Researcher: The target is a bacterial CSD domain-containing protein: MKGKIKRLIRERGFGFITAEDDKEVFFHRSALAEEDFDALEEGTSVEFNLEEGPKGSRAVSVRVDS
The starting antibody Fv, numbered sequentially along each chain, is: VH: EVQLLESGPGLVKPSQTLSLTCTVSGGSITSSYYDWSWIRQHPGKGLEWIGYIIIDIENVYNPSLKSRVAMSVDTSKNQFSLTLSSVTAADTAVYYCARVFGRLGYFDIWGQGTLVTVSS VL: DIQMTQSPSSLSASVGDRVTIACRASQSVRSFLNWYQQKPGKAPKLLIYAASNLQSGVPSRFSGSGSGTDFTLTISSVRPEDFATYFCQQAFAFPFTFGQGTKVDIK

Backbone model:
Amino acid sequence: MKGKIKRLIRERGFGFITAEDDKEVFFHRSALAEEDFDALEEGTSVEFNLEEGPKGSRAVSVRVDS
Amino acid sequence: EVQLLESGPGLVKPSQTLSLTCTVSGGSITSSYYDWSWIRQHPGKGLEWIGYIIIDIENVYNPSLKSRVAMSVDTSKNQFSLTLSSVTAADTAVYYCARVFGRLGYFDIWGQGTLVTVSS
Amino acid sequence: DIQMTQSPSSLSASVGDRVTIACRASQSVRSFLNWYQQKPGKAPKLLIYAASNLQSGVPSRFSGSGSGTDFTLTISSVRPEDFATYFCQQAFAFPFTFGQGTKVDIK
Repeated sequence: MKGKIKRLIRERGFGFITAEDDKEVFFHRSALAEEDFDALEEGTSVEFNLEEGPKGSRAVSVRVDS
Repeated sequence: EVQLLESGPGLVKPSQTLSLTCTVSGGSITSSYYDWSWIRQHPGKGLEWIGYIIIDIENVYNPSLKSRVAMSVDTSKNQFSLTLSSVTAADTAVYYCARVFGRLGYFDIWGQGTLVTVSS
Repeated sequence: DIQMTQSPSSLSASVGDRVTIACRASQSVRSFLNWYQQKPGKAPKLLIYAASNLQSGVPSRFSGSGSGTDFTLTISSVRPEDFATYFCQQAFAFPFTFGQGTKVDIK
């Protein structure tokens, strides 16, 4: 699934992705495959998988596109 | 100074629900830096992370417990709570609440702990 | 889950000894590794966060090192108040996991 990083809450180690279906998806910094969370920028294009969480789906295996 | 204190019954019968509350004093439970966690320590054993709450955002539970665990927040009372359903003797432990520095995932303030015994 | 394995499980030391405790992760946790001290009947106390950063109020005889999978807690000259159990904890991935502990006893 593809999307763009919408917000980064750097002080708490998580962010949100606007997925290609316009849904907002939570991700924790541990969901990043290879990237440093502190080096990410809002608006970056990403690819990710969905995982079921207590409050709905969240993003895992998040990687920067190309 | 921020302090955390666990409260709740110390004895629970098998198959019942364990309920604990953590009261935060000396600071607000709502924070731009901190999340709130439950951790338990089995007798003579190591520590097990139960889960944590990112207030208004997400609850994250240990997969080993997630079908039985729920956590909630009452910001008006500056409290967060744990429930664990269908308990057995294996759930006998000292239960701690703790403050988490969210970015780095360390527990910098702990409650004193409360022993919960599951016994007939 | 990321397994955290400490070695040794216990050790004896005399006051003034250099003590080292190893912690190994089953996969890389980068520098998301924290250390705690626990005395009997007490809650754990944070010592080291993010592998090598000393928590405020912790004596400078404590230090941490390592990255990836292999980490070390060092007490440069152990004091009577340092006889306790020490735990490592990874914060790289959910669920957060702890090592089984290393008990440091007086010789």

Modeller: All structures and binding changes here are computed predictions, not measurements.

Researcher: Suppose we swap heavy glutamate 58 to aspartate and light phenylalanine 32 to tyrosine. What happens to binding?

Modeller: Probably little change. In CDR-H2, the shorter acid still touches target Phe26 and pairs with target Arg58. In CDR-L1, either ring rests against target Arg29, whose hydrogen bond to the light Phe92 backbone is new. The starting design remains our template.

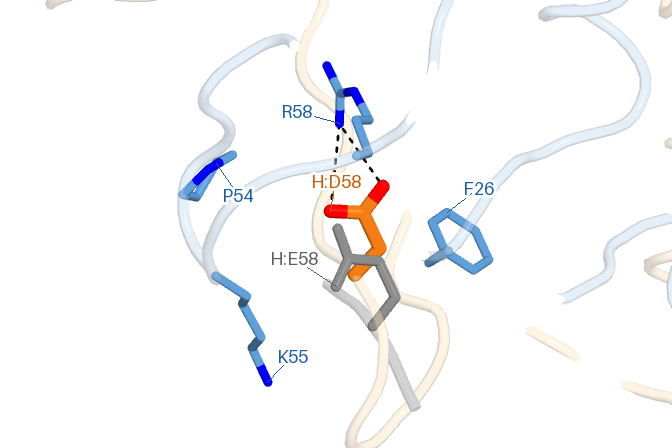
Heavy glutamate 58 to aspartate near target Phe26 and Arg58, with old side chain gray, new orange and target blue. Here and below, any dashes link polar atoms that lie close in one sampled model; the text counts only contacts that most of the models share.

Researcher: Consider heavy tyrosine 33 to isoleucine, heavy aspartate 35 to threonine and light phenylalanine 94 to alanine. Does binding rise, fall or hold?

Modeller: It is predicted to fall, with no reliable pose. The swaps remove CDR-H1's ring against target Glu11, its salt bridge to target Arg12, and CDR-L3's ring against target His28. Any of these losses could matter.

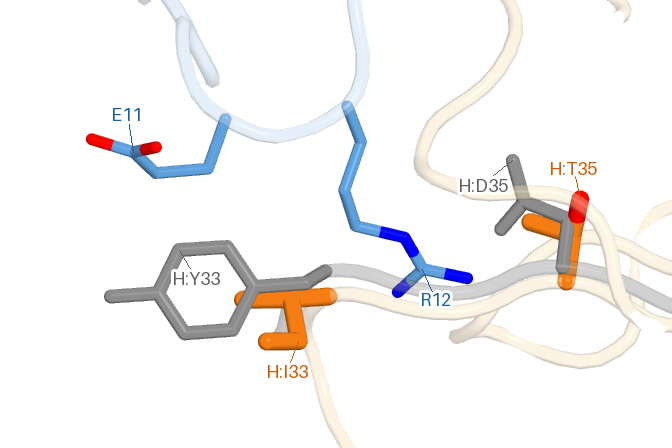
Heavy tyrosine 33 to isoleucine and aspartate 35 to threonine, overlaid on the template pose near target Glu11 and Arg12.

Researcher: Choose a label for heavy serine 32 to arginine, heavy glycine 102 to alanine and light phenylalanine 92 to leucine: beneficial, detrimental or neutral?

Modeller: Beneficial, by prediction. All three originals only graze the target. Now heavy Arg32 forms a salt bridge with target Glu11, heavy Ala102 in CDR-H3 meets target Arg12, and the light Leu92 backbone hydrogen-bonds to target Arg29. Their shares can't be separated, and all enter the template.

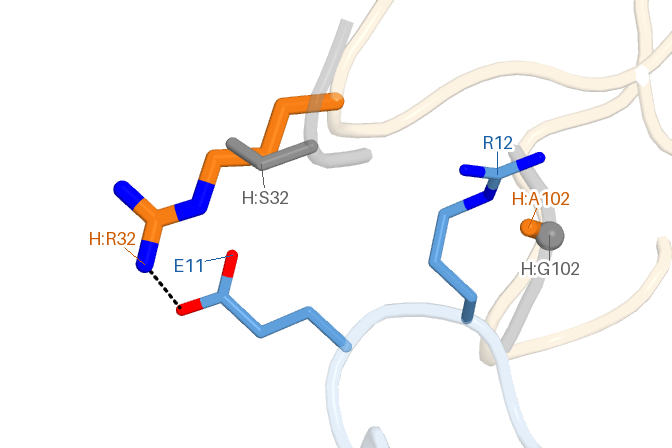
Heavy glycine 102 to alanine and serine 32 to arginine beside target Glu11 and Arg12.

Researcher: Suppose we swap heavy tyrosine 34 to phenylalanine?

Modeller: Binding would probably weaken sharply, and the pose becomes uncertain. This CDR-H1 tyrosine only brushes target Arg12, so contacts don't explain it. Its hydroxyl might support the loop's shape.

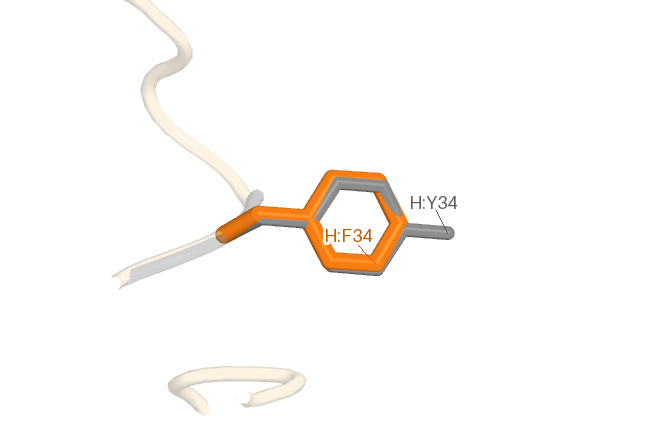
Heavy tyrosine 34 to phenylalanine on the template pose, with no target residue close enough to draw.

Researcher: Consider heavy arginine 32 to serine with light alanine 93 to isoleucine. Which way does binding go?

Modeller: Far down, in the prediction, without a dependable pose. Serine cannot keep the salt bridge to target Glu11, while isoleucine adds bulk where CDR-L3 skims target Ser30. Either could be responsible.

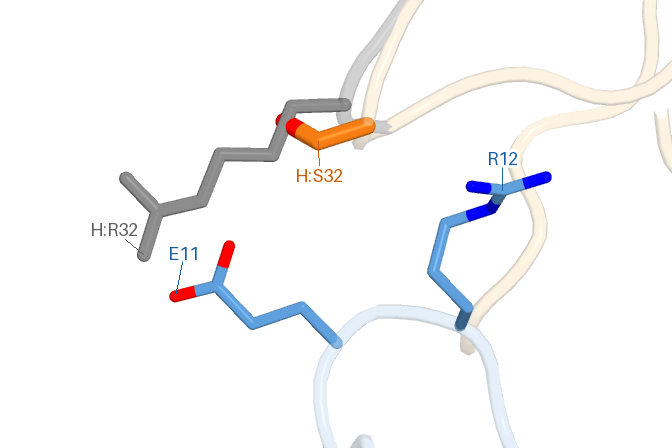
Heavy arginine 32 to serine, overlaid on the template pose near target Glu11 and Arg12.

Researcher: How would you label heavy asparagine 59 to aspartate with light phenylalanine 32 to tyrosine?

Modeller: Strongly beneficial, as computed. Heavy Asp59 keeps the backbone hydrogen bond to target Arg58, and adds packing on target Pro54 and a salt bridge to target Lys55. An acid suits that basic loop. Light Tyr32 stays against target Arg29. The new contacts are the aspartate's, though this variant doesn't isolate its effect. Both swaps join the template.

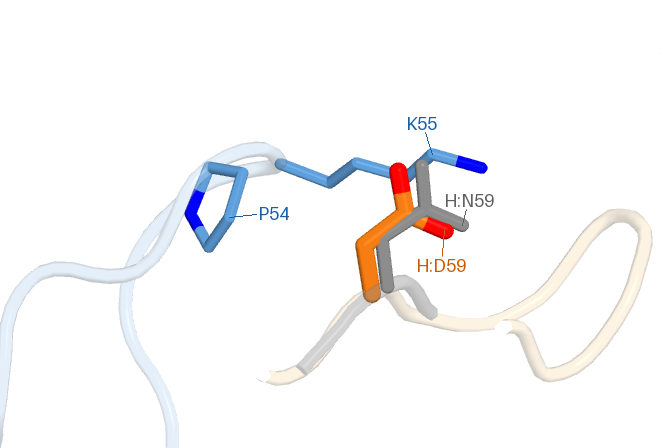
Heavy asparagine 59 to aspartate beside target Pro54 and Lys55.

Researcher: Suppose we introduce heavy aspartate 35 to glutamate and heavy arginine 103 to phenylalanine?

Modeller: Binding would likely be much weaker, in a different pose. Heavy Glu35 loses the salt bridge to target Arg12 and finds no stable partner. Heavy residue 103, in CDR-H3, leaves target Glu11 and Arg29 for target Ile9, Phe16 and Phe26, its backbone bonding to target Arg12. That hydrophobic packing apparently cannot replace the original arrangement.

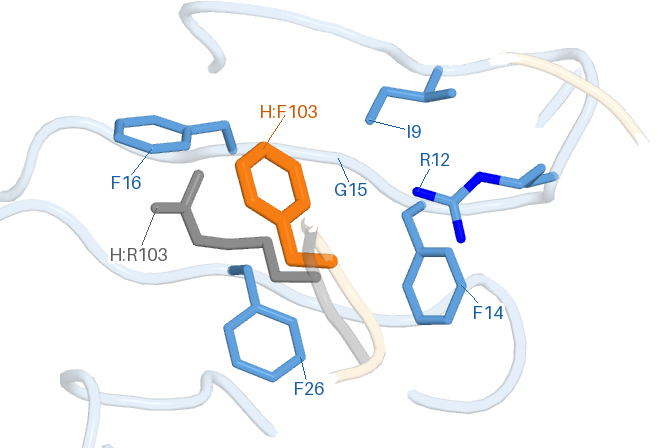
Heavy arginine 103 to phenylalanine near target Ile9, Phe16 and Phe26, with the old binder laid onto the new pose.

Researcher: Consider heavy glutamate 58 to arginine with light alanine 93 to valine. Is binding raised, lowered or preserved?

Modeller: Greatly lowered, the model predicts. Heavy Arg58 still touches target Phe26 and bonds to the target Ser57 backbone, but the salt bridge to target Arg58 goes, plausibly replaced by repulsion. Heavy Asp59 also loses target Pro54 and Arg58. Light Val93 hardly reaches target Ser30, yet may contribute.

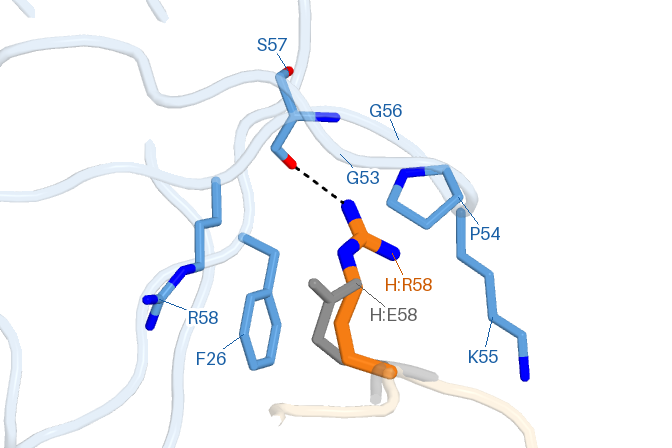
Heavy glutamate 58 to arginine near target Phe26, Ser57 and Arg58.

Researcher: What label fits heavy arginine 32 to histidine, heavy isoleucine 54 to histidine and light tyrosine 32 to leucine?

Modeller: Very detrimental, by prediction, with no trustworthy pose. The template's salt bridge to target Glu11, CDR-H2's hydrophobic contact with target Phe14 and Phe26, and the ring against target Arg29 all change together, so the cause is unresolved.

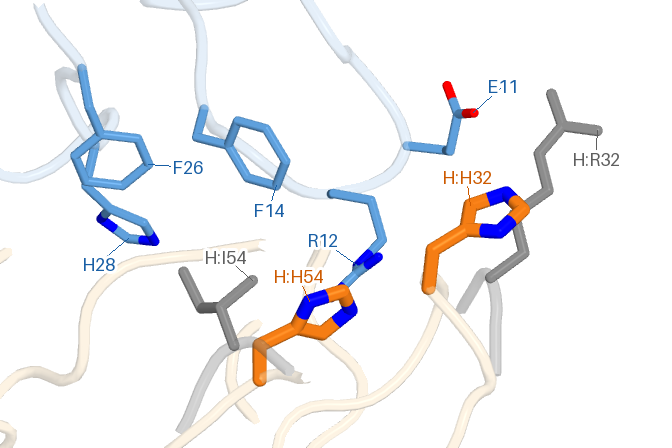
Heavy arginine 32 and isoleucine 54, each to histidine, on the template pose near target Glu11, Phe14 and Phe26.

Researcher: Suppose we swap only heavy arginine 32 to phenylalanine?

Modeller: Probably little change. The salt bridge gives way to packing on target Glu11 and Arg12, plus a backbone hydrogen bond to the latter. Positive charge seems dispensable here. The template keeps arginine.

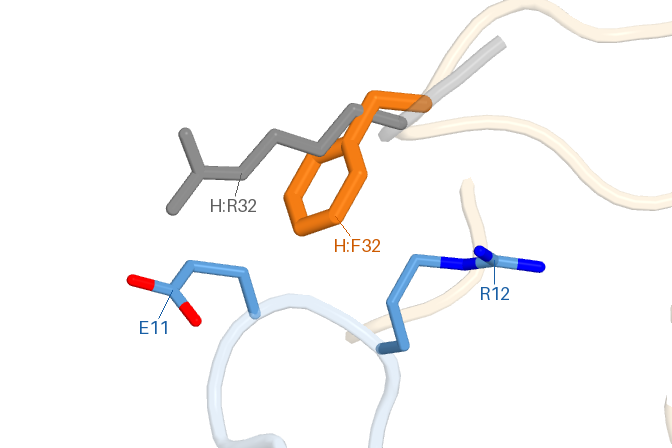
Heavy arginine 32 to phenylalanine beside target Glu11 and Arg12.

Researcher: Consider heavy glycine 105 to valine. What does that do?

Modeller: It lowers predicted binding steeply. Glycine grazes target Arg29, valine grazes target His28 too, and new contacts appear elsewhere with target His28 and Ser30. None of that explains the drop. Perhaps CDR-H3 needs glycine's backbone freedom.

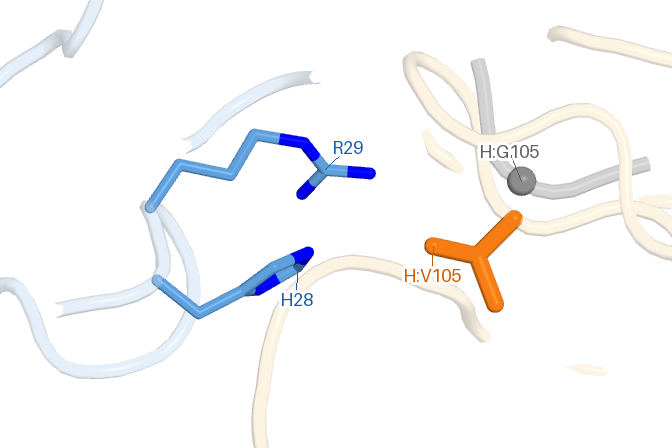
Heavy glycine 105 to valine near target His28 and Arg29.

Researcher: Choose a label for heavy valine 60 to phenylalanine.

Modeller: Highly beneficial, in the model. Valine scarcely reaches target Arg58, whereas the ring packs against target Phe26, His28 and Arg58, probably filling spare room with a surface suited to aromatic and cationic neighbours. Heavy Glu58 gains a bond to the target Lys55 backbone, although heavy Ile54 and Ile57 each lose an aromatic contact. This becomes the template.

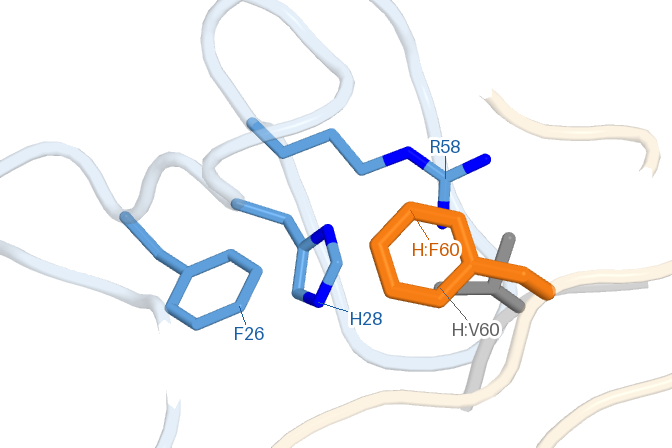
Heavy valine 60 to phenylalanine among target Phe26, His28 and Arg58.

Researcher: Suppose we introduce heavy glutamate 58 to isoleucine, light alanine 91 to asparagine and light phenylalanine 94 to glutamine?

Modeller: Binding would probably weaken. Heavy Ile58 packs on target Phe26 and Lys55 but cannot pair with target Arg58. Light Asn91 retains the backbone bond to target Arg29, and light Gln94 trades target His28 for hydrogen bonds to target Ser30. Salt bridges to target Glu11 and Lys55 also vanish, so the losses seem to outweigh the new bonds.

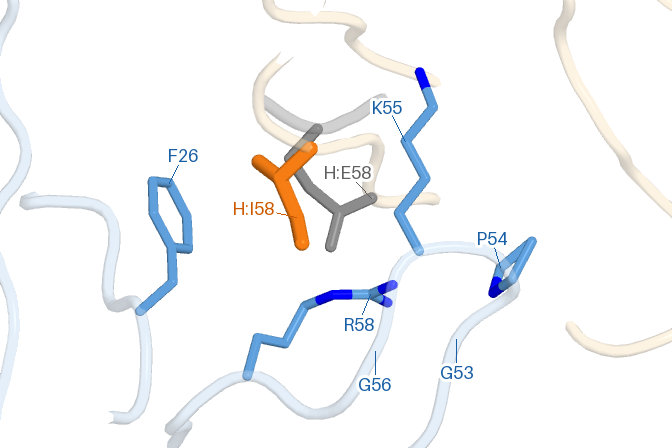
Heavy glutamate 58 to isoleucine near target Phe26, Lys55 and Arg58.

Researcher: Consider heavy isoleucine 57 to glutamine with light phenylalanine 94 to asparagine. Up, down or level?

Modeller: Far down, as modelled. Heavy Gln57 touches target Phe14 as well as Phe26, but a polar amide may suit those rings poorly. Light Asn94 hydrogen-bonds to target Ser30 while giving up target His28. Neither swap is isolated.

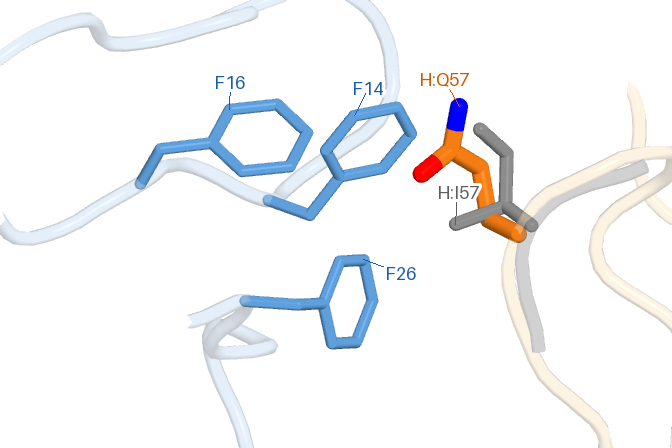
Heavy isoleucine 57 to glutamine near target Phe14, Phe16 and Phe26.

Researcher: How would you label heavy arginine 32 to leucine with heavy aspartate 56 to threonine?

Modeller: Neutral, by prediction. Leucine drops the salt bridge to target Glu11 but keeps the backbone bond to target Arg12, again suggesting the charge is optional. Heavy residue 56, in CDR-H2, only skims target Lys55 either way. The template stands.

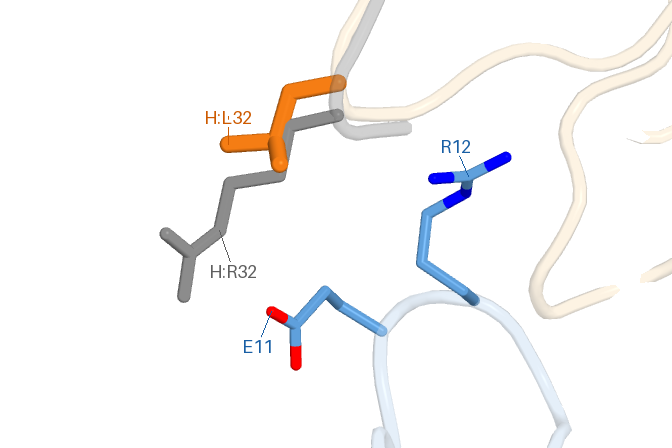
Heavy arginine 32 to leucine beside target Glu11 and Arg12.

Researcher: Suppose we swap heavy phenylalanine 60 to methionine, light tyrosine 32 to aspartate and light phenylalanine 94 to histidine?

Modeller: Binding would likely weaken greatly. Heavy Met60 keeps the same neighbours, light Asp32 forms a salt bridge with target Arg29, and light His94 adds a hydrogen bond to target Ser30. However, heavy Glu58 stops packing on target Arg58, and light Arg30 on target Asp36. The broad hydrophobic rings may simply fit better.

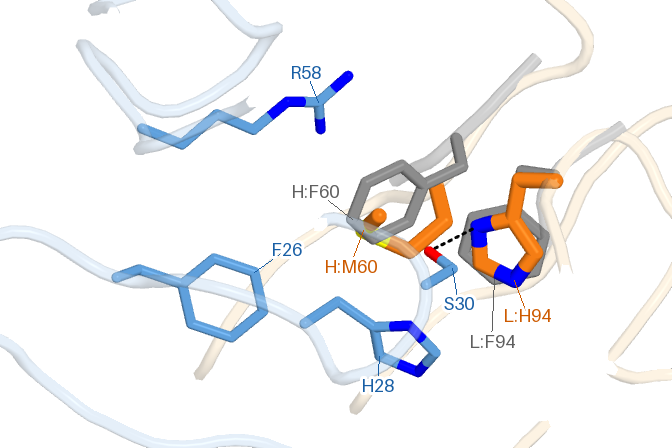
Heavy phenylalanine 60 to methionine and light phenylalanine 94 to histidine near target Phe26, His28, Ser30 and Arg58.

Researcher: Which design is best overall, and what does this target want?

Modeller: The template carrying heavy Arg32, Asp59, Phe60 and Ala102 with light Tyr32 and Leu92, predicted to bind far better than the start: VH: EVQLLESGPGLVKPSQTLSLTCTVSGGSITSRYYDWSWIRQHPGKGLEWIGYIIIDIEDFYNPSLKSRVAMSVDTSKNQFSLTLSSVTAADTAVYYCARVFARLGYFDIWGQGTLVTVSS VL: DIQMTQSPSSLSASVGDRVTIACRASQSVRSYLNWYQQKPGKAPKLLIYAASNLQSGVPSRFSGSGSGTDFTLTISSVRPEDFATYFCQQALAFPFTFGQGTKVDIK

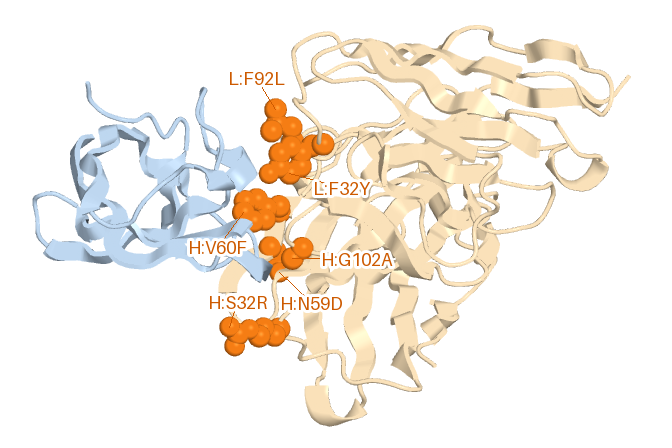
The final complex, target pale blue and binder pale orange, with side chains changed from the start as orange spheres.

The predictions favor acids at heavy 58 and 59 facing target Arg58 and Lys55, and heavy Asp35 facing target Arg12. Target Phe14, Phe26 and His28 suit hydrophobic partners: heavy Ile54, Ile57 and especially Phe60, whose benefit is seen alone. Heavy Tyr33 and Arg103 lie against target Glu11, and rings at light 32 and 94 cover target Arg29, His28 and Ser30. Heavy 32 accepts arginine, phenylalanine or leucine.

They argue against removing the heavy Tyr34 hydroxyl or putting valine at heavy 105. More tentatively, since the evidence comes from combined swaps, avoid positive charge at heavy 58, bulk at light 93, and trading hydrophobic packing for extra polar bonds.